# Swaps in an antibody Fv against a putative quinol monooxygenase

The target was a putative quinol monooxygenase from *Undibacterium arcticum*.

Target sequence: MNKFVLLVEFQVKPDDLTQFMDLVNANAHASVADEPGCLQFDVMQTLDDPCKVVLYEVYASENAFKEHMAMPHTQSFLAAGKPLVSGQKGLPMSRKAAPPIKHG

Starting Fv, numbered sequentially along each chain: VH: EVQLQQSGAELVRAGSSVKMSCKASGYTSTFEMLNWVKQRPGQGLEWIGYIFLDDGMTKYNEKFKGKTTLTVDKSSSTAYMQLRSLTSEDSAVYFCARPGLGGSFFTFAYWGQGTTLTVSS VL: DISMTQGTSSLSARLGDRVTISCRASQDIHKGVNWYQQKPDGTVSLLIYYAKYLESGVPSRFSGSGSGTDYSLTISTLEQEDIATYFCQQGLGLLTTFGGGTKLEIK

In silico complex, binder last:
């Protein structure tokens, strides 16, 4: 059974980066902690543009992602974060392979 | 451009059913959802529920569970709302509404024009 | 369910006045309030989201404020086109609810 994966890319306004990172990190932690169907939620910045923030989100199913969309912590992030970004795009994917994660 | 086009006004008898539509066009995303809102004359706005246009997953305001059924025709991006066992309390304007791209779920950036339902005895 | 109360159902003001419309939630909604305008022809549009942010295309004379349970919408200089009914809405819970509306008229 392939997991549902979403790659989300934000272009954050430079003056708002600290606030945006606080919001998105809080949402990432709440998503993993409070949603059984949210399996992974990584927050990343590109090395050449720290205002380009990328999320790698893994859900047990497409329905689990729809449940995530409805969660209060997700809604709060989207509402508070929207004015802090100048652009956003998402790429839904099916995860075809996932070797076991090493802890390091 | 996102547009929500609703079906025309309805005049129906009490006790019958009615089905109205909301067609979404413009920008398309994988997870489009539509909300339905009721407004009786002289009263405020009341949320009915939502439906995802891709697979018909729904959530209802408990007050409207049993009164309403939300469905979707995915191929035409058209959502439907059926009201059953009509009474005068169902006479209202019904709106469809949706969030904007990247916005939170219940921040309704786009609204249809409304469908007026009149229930006669 | 979270109820939203707009204590004033109708409000009259003169052109150019500063107008404030209030909205109270039955519990803390953490700035999760939106404001909508319904014109006399029935057209509904979003004005303000997350308590204070203006939706694109909304004139800067509109502003929102508040926290906790108490929120307000302000029109700094009332214009003829602002004749409408204004609704608050809580939108960050599992369900959404609207206030009863405040009809704004020119006197």

All structures and effects described here were computed rather than measured.

## VH D54Y

VH Asp54, in CDR-H2, formed a salt bridge with target Lys66 while lying near the like-charged Glu62. With tyrosine there, the modelled interface was likely far worse than that of the starting design, the initial template. The candidate could not be placed reliably, perhaps because a bulky, neutral ring could not replace the charge pairing.

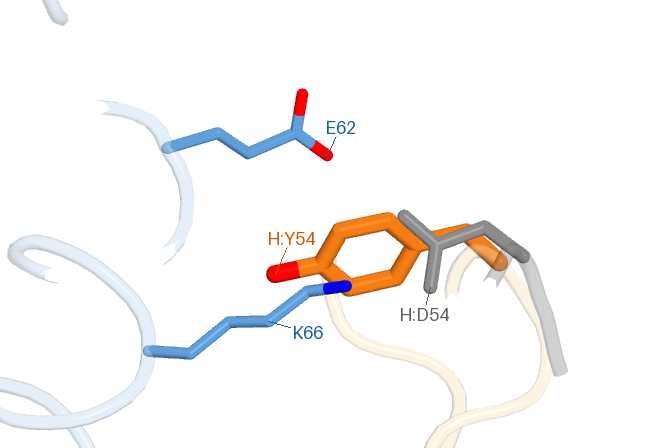
VH D54Y overlaid on the template's pose near target Glu62 and Lys66, with the old side chain gray, the new one orange and target residues blue. The close-ups each come from a single predicted structure, whose polar contacts are dashed; the discussion ignores those that don't recur across predictions.

## VH D55E, L101S and F106M with VL Y53I

VH Asp55 also paired with target Lys66, VH Leu101 and Phe106 grazed Lys82 and Gln75 respectively, and VL Tyr53 rested against Pro83. Together, the four swaps severely compromised predicted affinity. No dependable binding geometry emerged, and no single swap could be blamed.

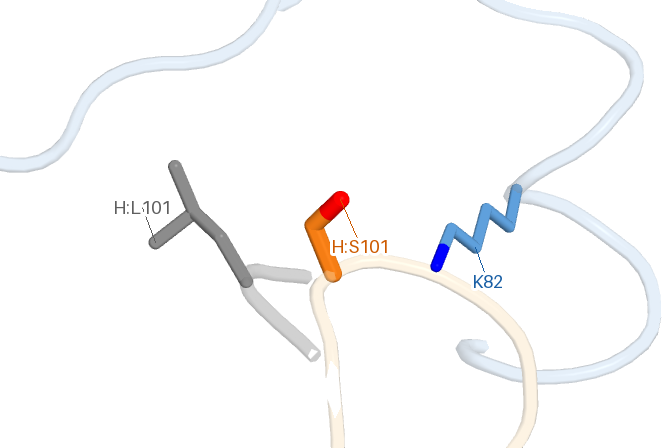
VH L101S overlaid on the template's pose, with target Lys82.

## VH L101E

VH Leu101, in CDR-H3, only brushed target Lys82. The predicted effect of glutamate on binding was an improvement, and this candidate became the template. Contact remained marginal and did not explain the gain, although an acid near the lysine may have offered longer-range attraction.

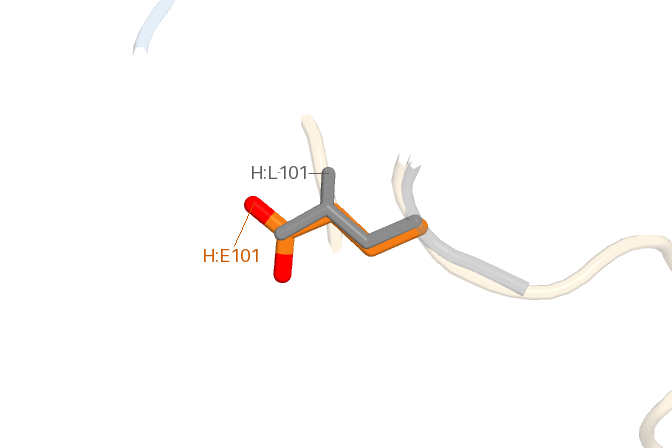
VH L101E, with no target residue close enough to draw.

## VH F31I

VH Phe31, in CDR-H1, lay against target Phe4, Glu62, Phe65 and Lys66. The swap probably left the modelled Fv binding about as tightly, and the template was retained. Isoleucine kept only Phe65, while VH Asp55 lost its unfavorable proximity to Glu62. One hydrophobic contact may have sufficed, or the eased repulsion may have offset the losses.

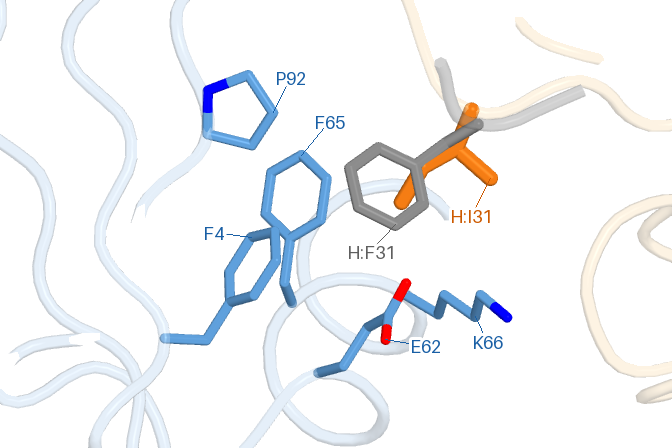
VH F31I with target Phe4, Glu62, Phe65, Lys66 and Pro92.

## VL G91R

VL Gly91, in CDR-L3, made glancing contact with target Gln75. Arginine lowered predicted affinity sharply. The model gave no trustworthy arrangement of the complex, possibly because a long, charged side chain did not fit where there had been none.

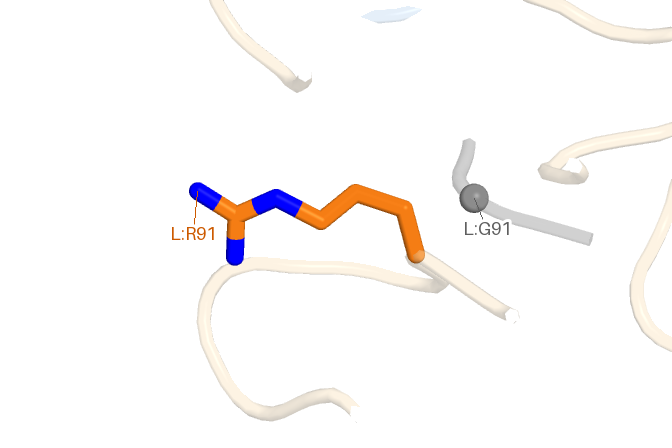
VL G91R, with no target residue within drawing range.

## VH M57D, S104G and F105P with VL L92Y

VH Met57 leaned on target Lys66, and VH Ser104 on Gln75. VH Phe105 covered Met69, Ala70 and Gln75, making a backbone hydrogen bond to the last, while VL Leu92 touched Gln75 and Ser76. In predicted binding, this candidate greatly underperformed the template. Its placement was uncertain. Proline lacks an amide hydrogen and might have disrupted the backbone bond, but its effect was not isolated.

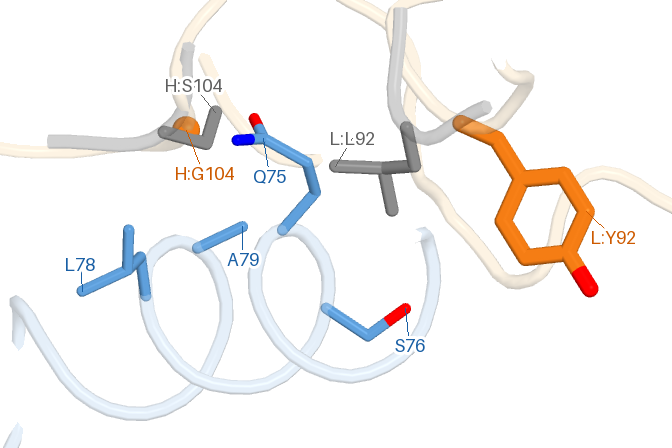
VL L92Y and VH S104G overlaid on the template's pose, with target Gln75, Ser76, Leu78 and Ala79.

## VH F52Y and G100D with VL G91T and L92Y

VH Phe52 contacted target Lys66, whereas VH Gly100 had no stable partner. VL Gly91 skimmed Gln75, and VL Leu92 met Gln75 and Ser76. The modelled interface was likely better than the template's, and all four swaps were carried forward.

VH Asp100 formed a salt bridge with target Lys82, VH Tyr52 stayed against Lys66, and neither new VL residue held a steady contact. VH Ser104 traded packing for a hydrogen bond to Gln75, VL Tyr49 gained Pro83, and VH Phe105 lost Ala70. The salt bridge was a plausible contributor, though the swaps were not separated.

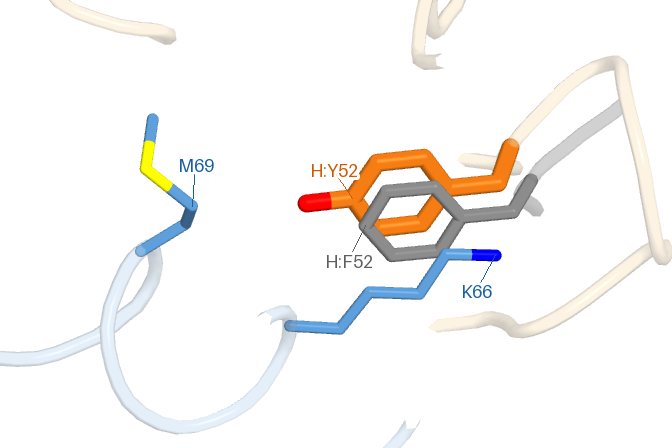
VH F52Y with target Lys66 and Met69.

## VH F105L

VH Phe105, in CDR-H3, now lay against target Met69 and Gln75 and retained its backbone hydrogen bond. Introducing leucine improved predicted affinity, making this candidate the template. Leucine preserved all these interactions, while VH Phe106 settled against Gln75 and VH Met57 reached Asn63. The smaller hydrophobe may have let the loops seat more closely.

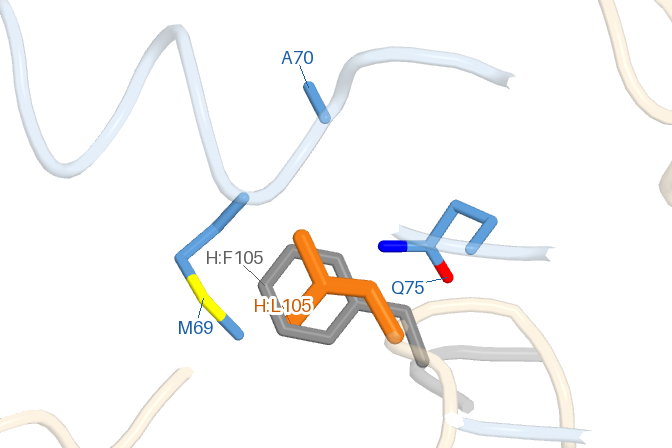
VH F105L with target Met69, Ala70 and Gln75.

## VH M57D

VH Met57, in CDR-H2, spanned target Asn63 and Lys66. The computed effect of aspartate alone was a large reduction in binding, so the template stood. Asp57 formed a salt bridge with Lys66, but VH Asp54 lost its own. Despite new contacts elsewhere, VH Leu105 also lost its packing on Gln75, and VL Leu94 left Pro72. A third acid probably competed for one lysine while sacrificing methionine's nonpolar surface.

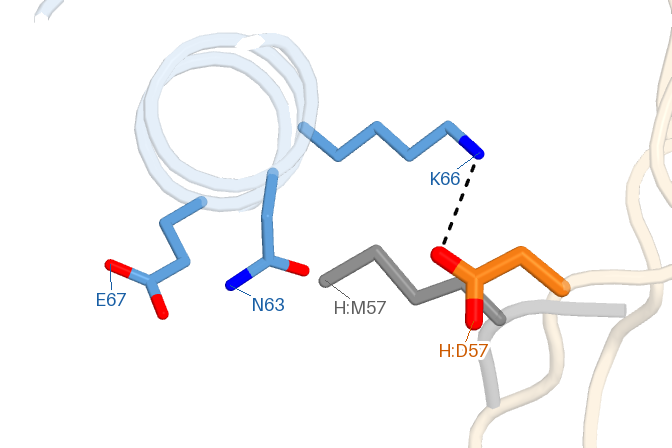
VH M57D with target Asn63, Lys66 and Glu67.

## VH S104G

VH Ser104, in CDR-H3, was hydrogen-bonded to target Gln75. Glycine probably left the modelled Fv binding less tightly than the template. It only grazed Gln75 and Leu78, suggesting that the lost hydrogen bond, and perhaps a more flexible loop, accounted for the decline.

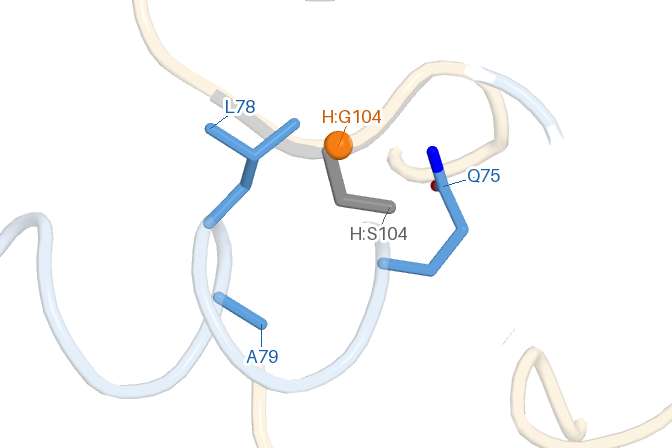
VH S104G with target Gln75, Leu78 and Ala79.

## VH M33F

VH Met33, in CDR-H1, had no consistent contact with the target. Phenylalanine lowered predicted affinity and was not kept. It found no partner either, so the contacts offered no explanation, although the rigid ring may have disturbed neighboring loops.

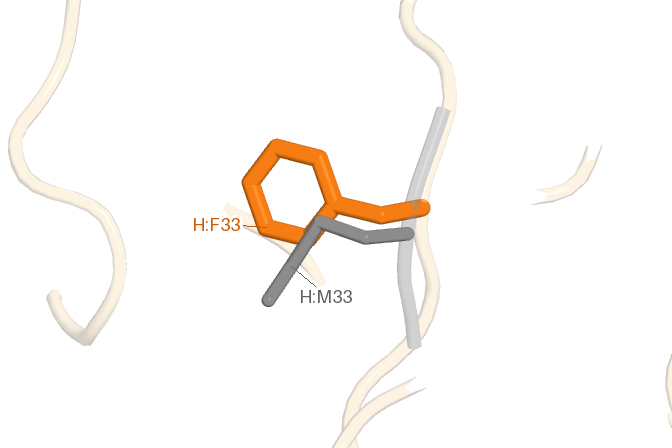
VH M33F, with no target residue near enough to show.

## VH F31N

VH Phe31 by now touched target Pro92 as well as Phe4, Glu62, Phe65 and Lys66. The asparagine candidate underperformed the template in predicted binding. Asn31 merely brushed Glu62, and VL Tyr49 lost Pro83. Since isoleucine had been tolerated, this patch seemed to need hydrophobicity more than an aromatic ring.

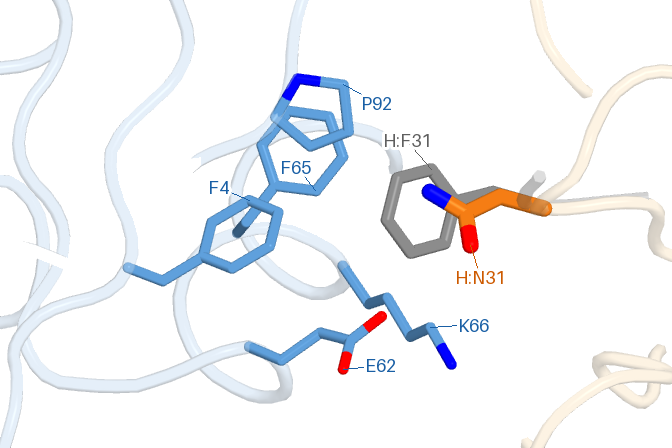
VH F31N with target Phe4, Glu62, Phe65, Lys66 and Pro92.

## VH D54L

VH Asp54 still paired with target Lys66 close to Glu62. With leucine, the modelled interface was likely far worse than the template's. Leu54 made no lasting contact, and VH Met57 lost Asn63. Together with the tyrosine result, this implied that the salt bridge outweighed any repulsion from Glu62.

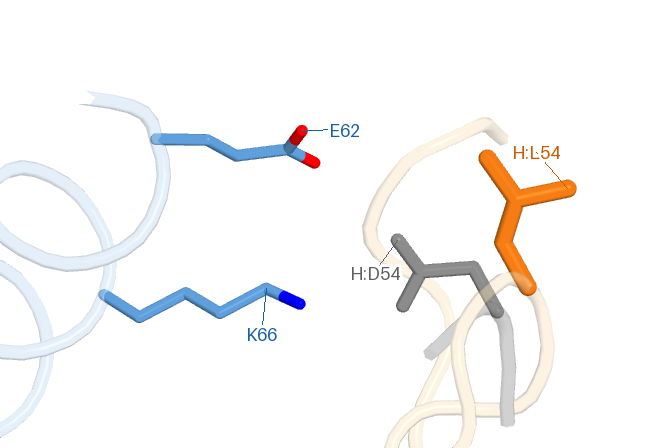
VH D54L with target Glu62 and Lys66.

## VL G32A

VL Gly32, in CDR-L1, did not steadily engage the target. With alanine, predicted affinity was roughly conserved, and the template was unchanged. The added methyl group also made no steady contact, consistent with a position that tolerated a small side chain.

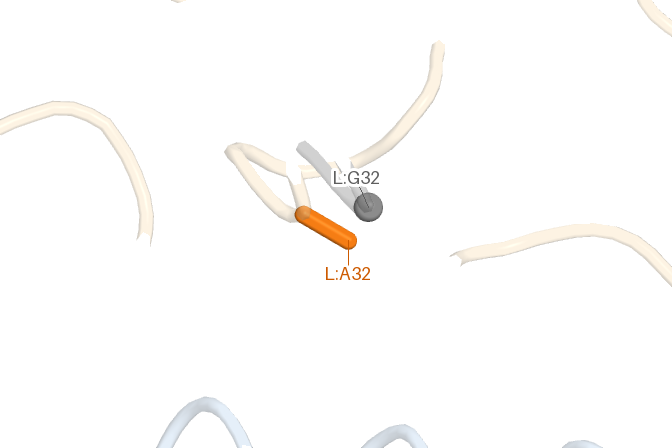
VL G32A, with no target residue close enough to draw.

## VH Y50I

VH Tyr50, in CDR-H2, lightly touched target Lys66 and Ala70. The predicted effect of isoleucine was a large reduction in binding. Ile50 had no stable partner, VH Leu105 and Phe106 lost their packing against Gln75, and VL Tyr49 lost Pro83. The tyrosine may therefore have mattered mainly as a support for CDR-H3.

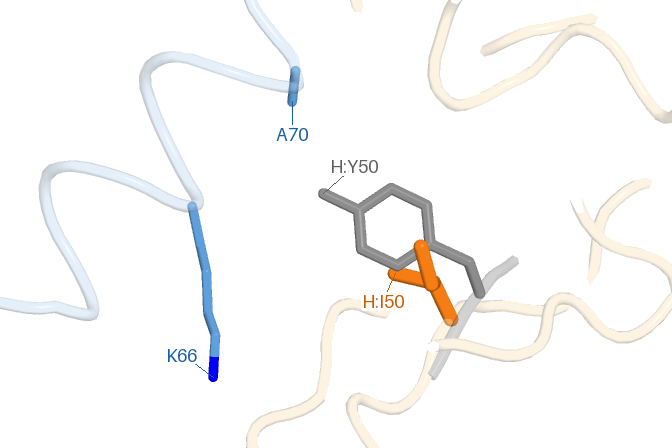
VH Y50I with target Lys66 and Ala70.

## The resulting design

The best design was the template established by VH F105L, which also carried VH F52Y, G100D and L101E and VL G91T and L92Y. Its interface was modelled with confidence, and its predicted binding far exceeded that of the starting Fv.

Final sequence: VH: EVQLQQSGAELVRAGSSVKMSCKASGYTSTFEMLNWVKQRPGQGLEWIGYIYLDDGMTKYNEKFKGKTTLTVDKSSSTAYMQLRSLTSEDSAVYFCARPDEGGSLFTFAYWGQGTTLTVSS VL: DISMTQGTSSLSARLGDRVTISCRASQDIHKGVNWYQQKPDGTVSLLIYYAKYLESGVPSRFSGSGSGTDYSLTISTLEQEDIATYFCQQTYGLLTTFGGGTKLEIK

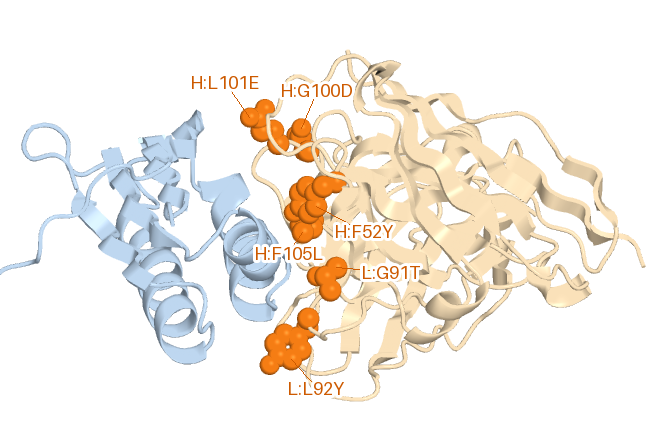
The final complex, with the target pale blue, the Fv pale orange and side chains differing from the start as orange spheres.

## What the predictions favored

The predictions favored acids facing two lysines on the target's helical surface: VH Asp54 and Asp55 at Lys66, and VH Asp100 at Lys82, with VH Glu101 nearby. Target Gln75 was best served by hydrogen bonds from VH Ser104 and the backbone of VH 105, where leucine was preferred to phenylalanine beside Met69.

Nonpolar contacts completed the interface: a hydrophobe at VH 31 against target Phe65, VH Met57 across Asn63 and Lys66, and VL Leu94 on Pro72. VL Tyr49, Tyr50 and Tyr53 covered target Ala79, Ala80, Lys82 and Pro83, although none was varied alone.

The models argued against removing the charge at VH 54, adding another acid at VH 57, or placing asparagine at VH 31 or glycine at VH 104. They also disfavored isoleucine at VH 50, phenylalanine at VH 33 and arginine at VL 91, positions where little direct contact did not mean freedom to change.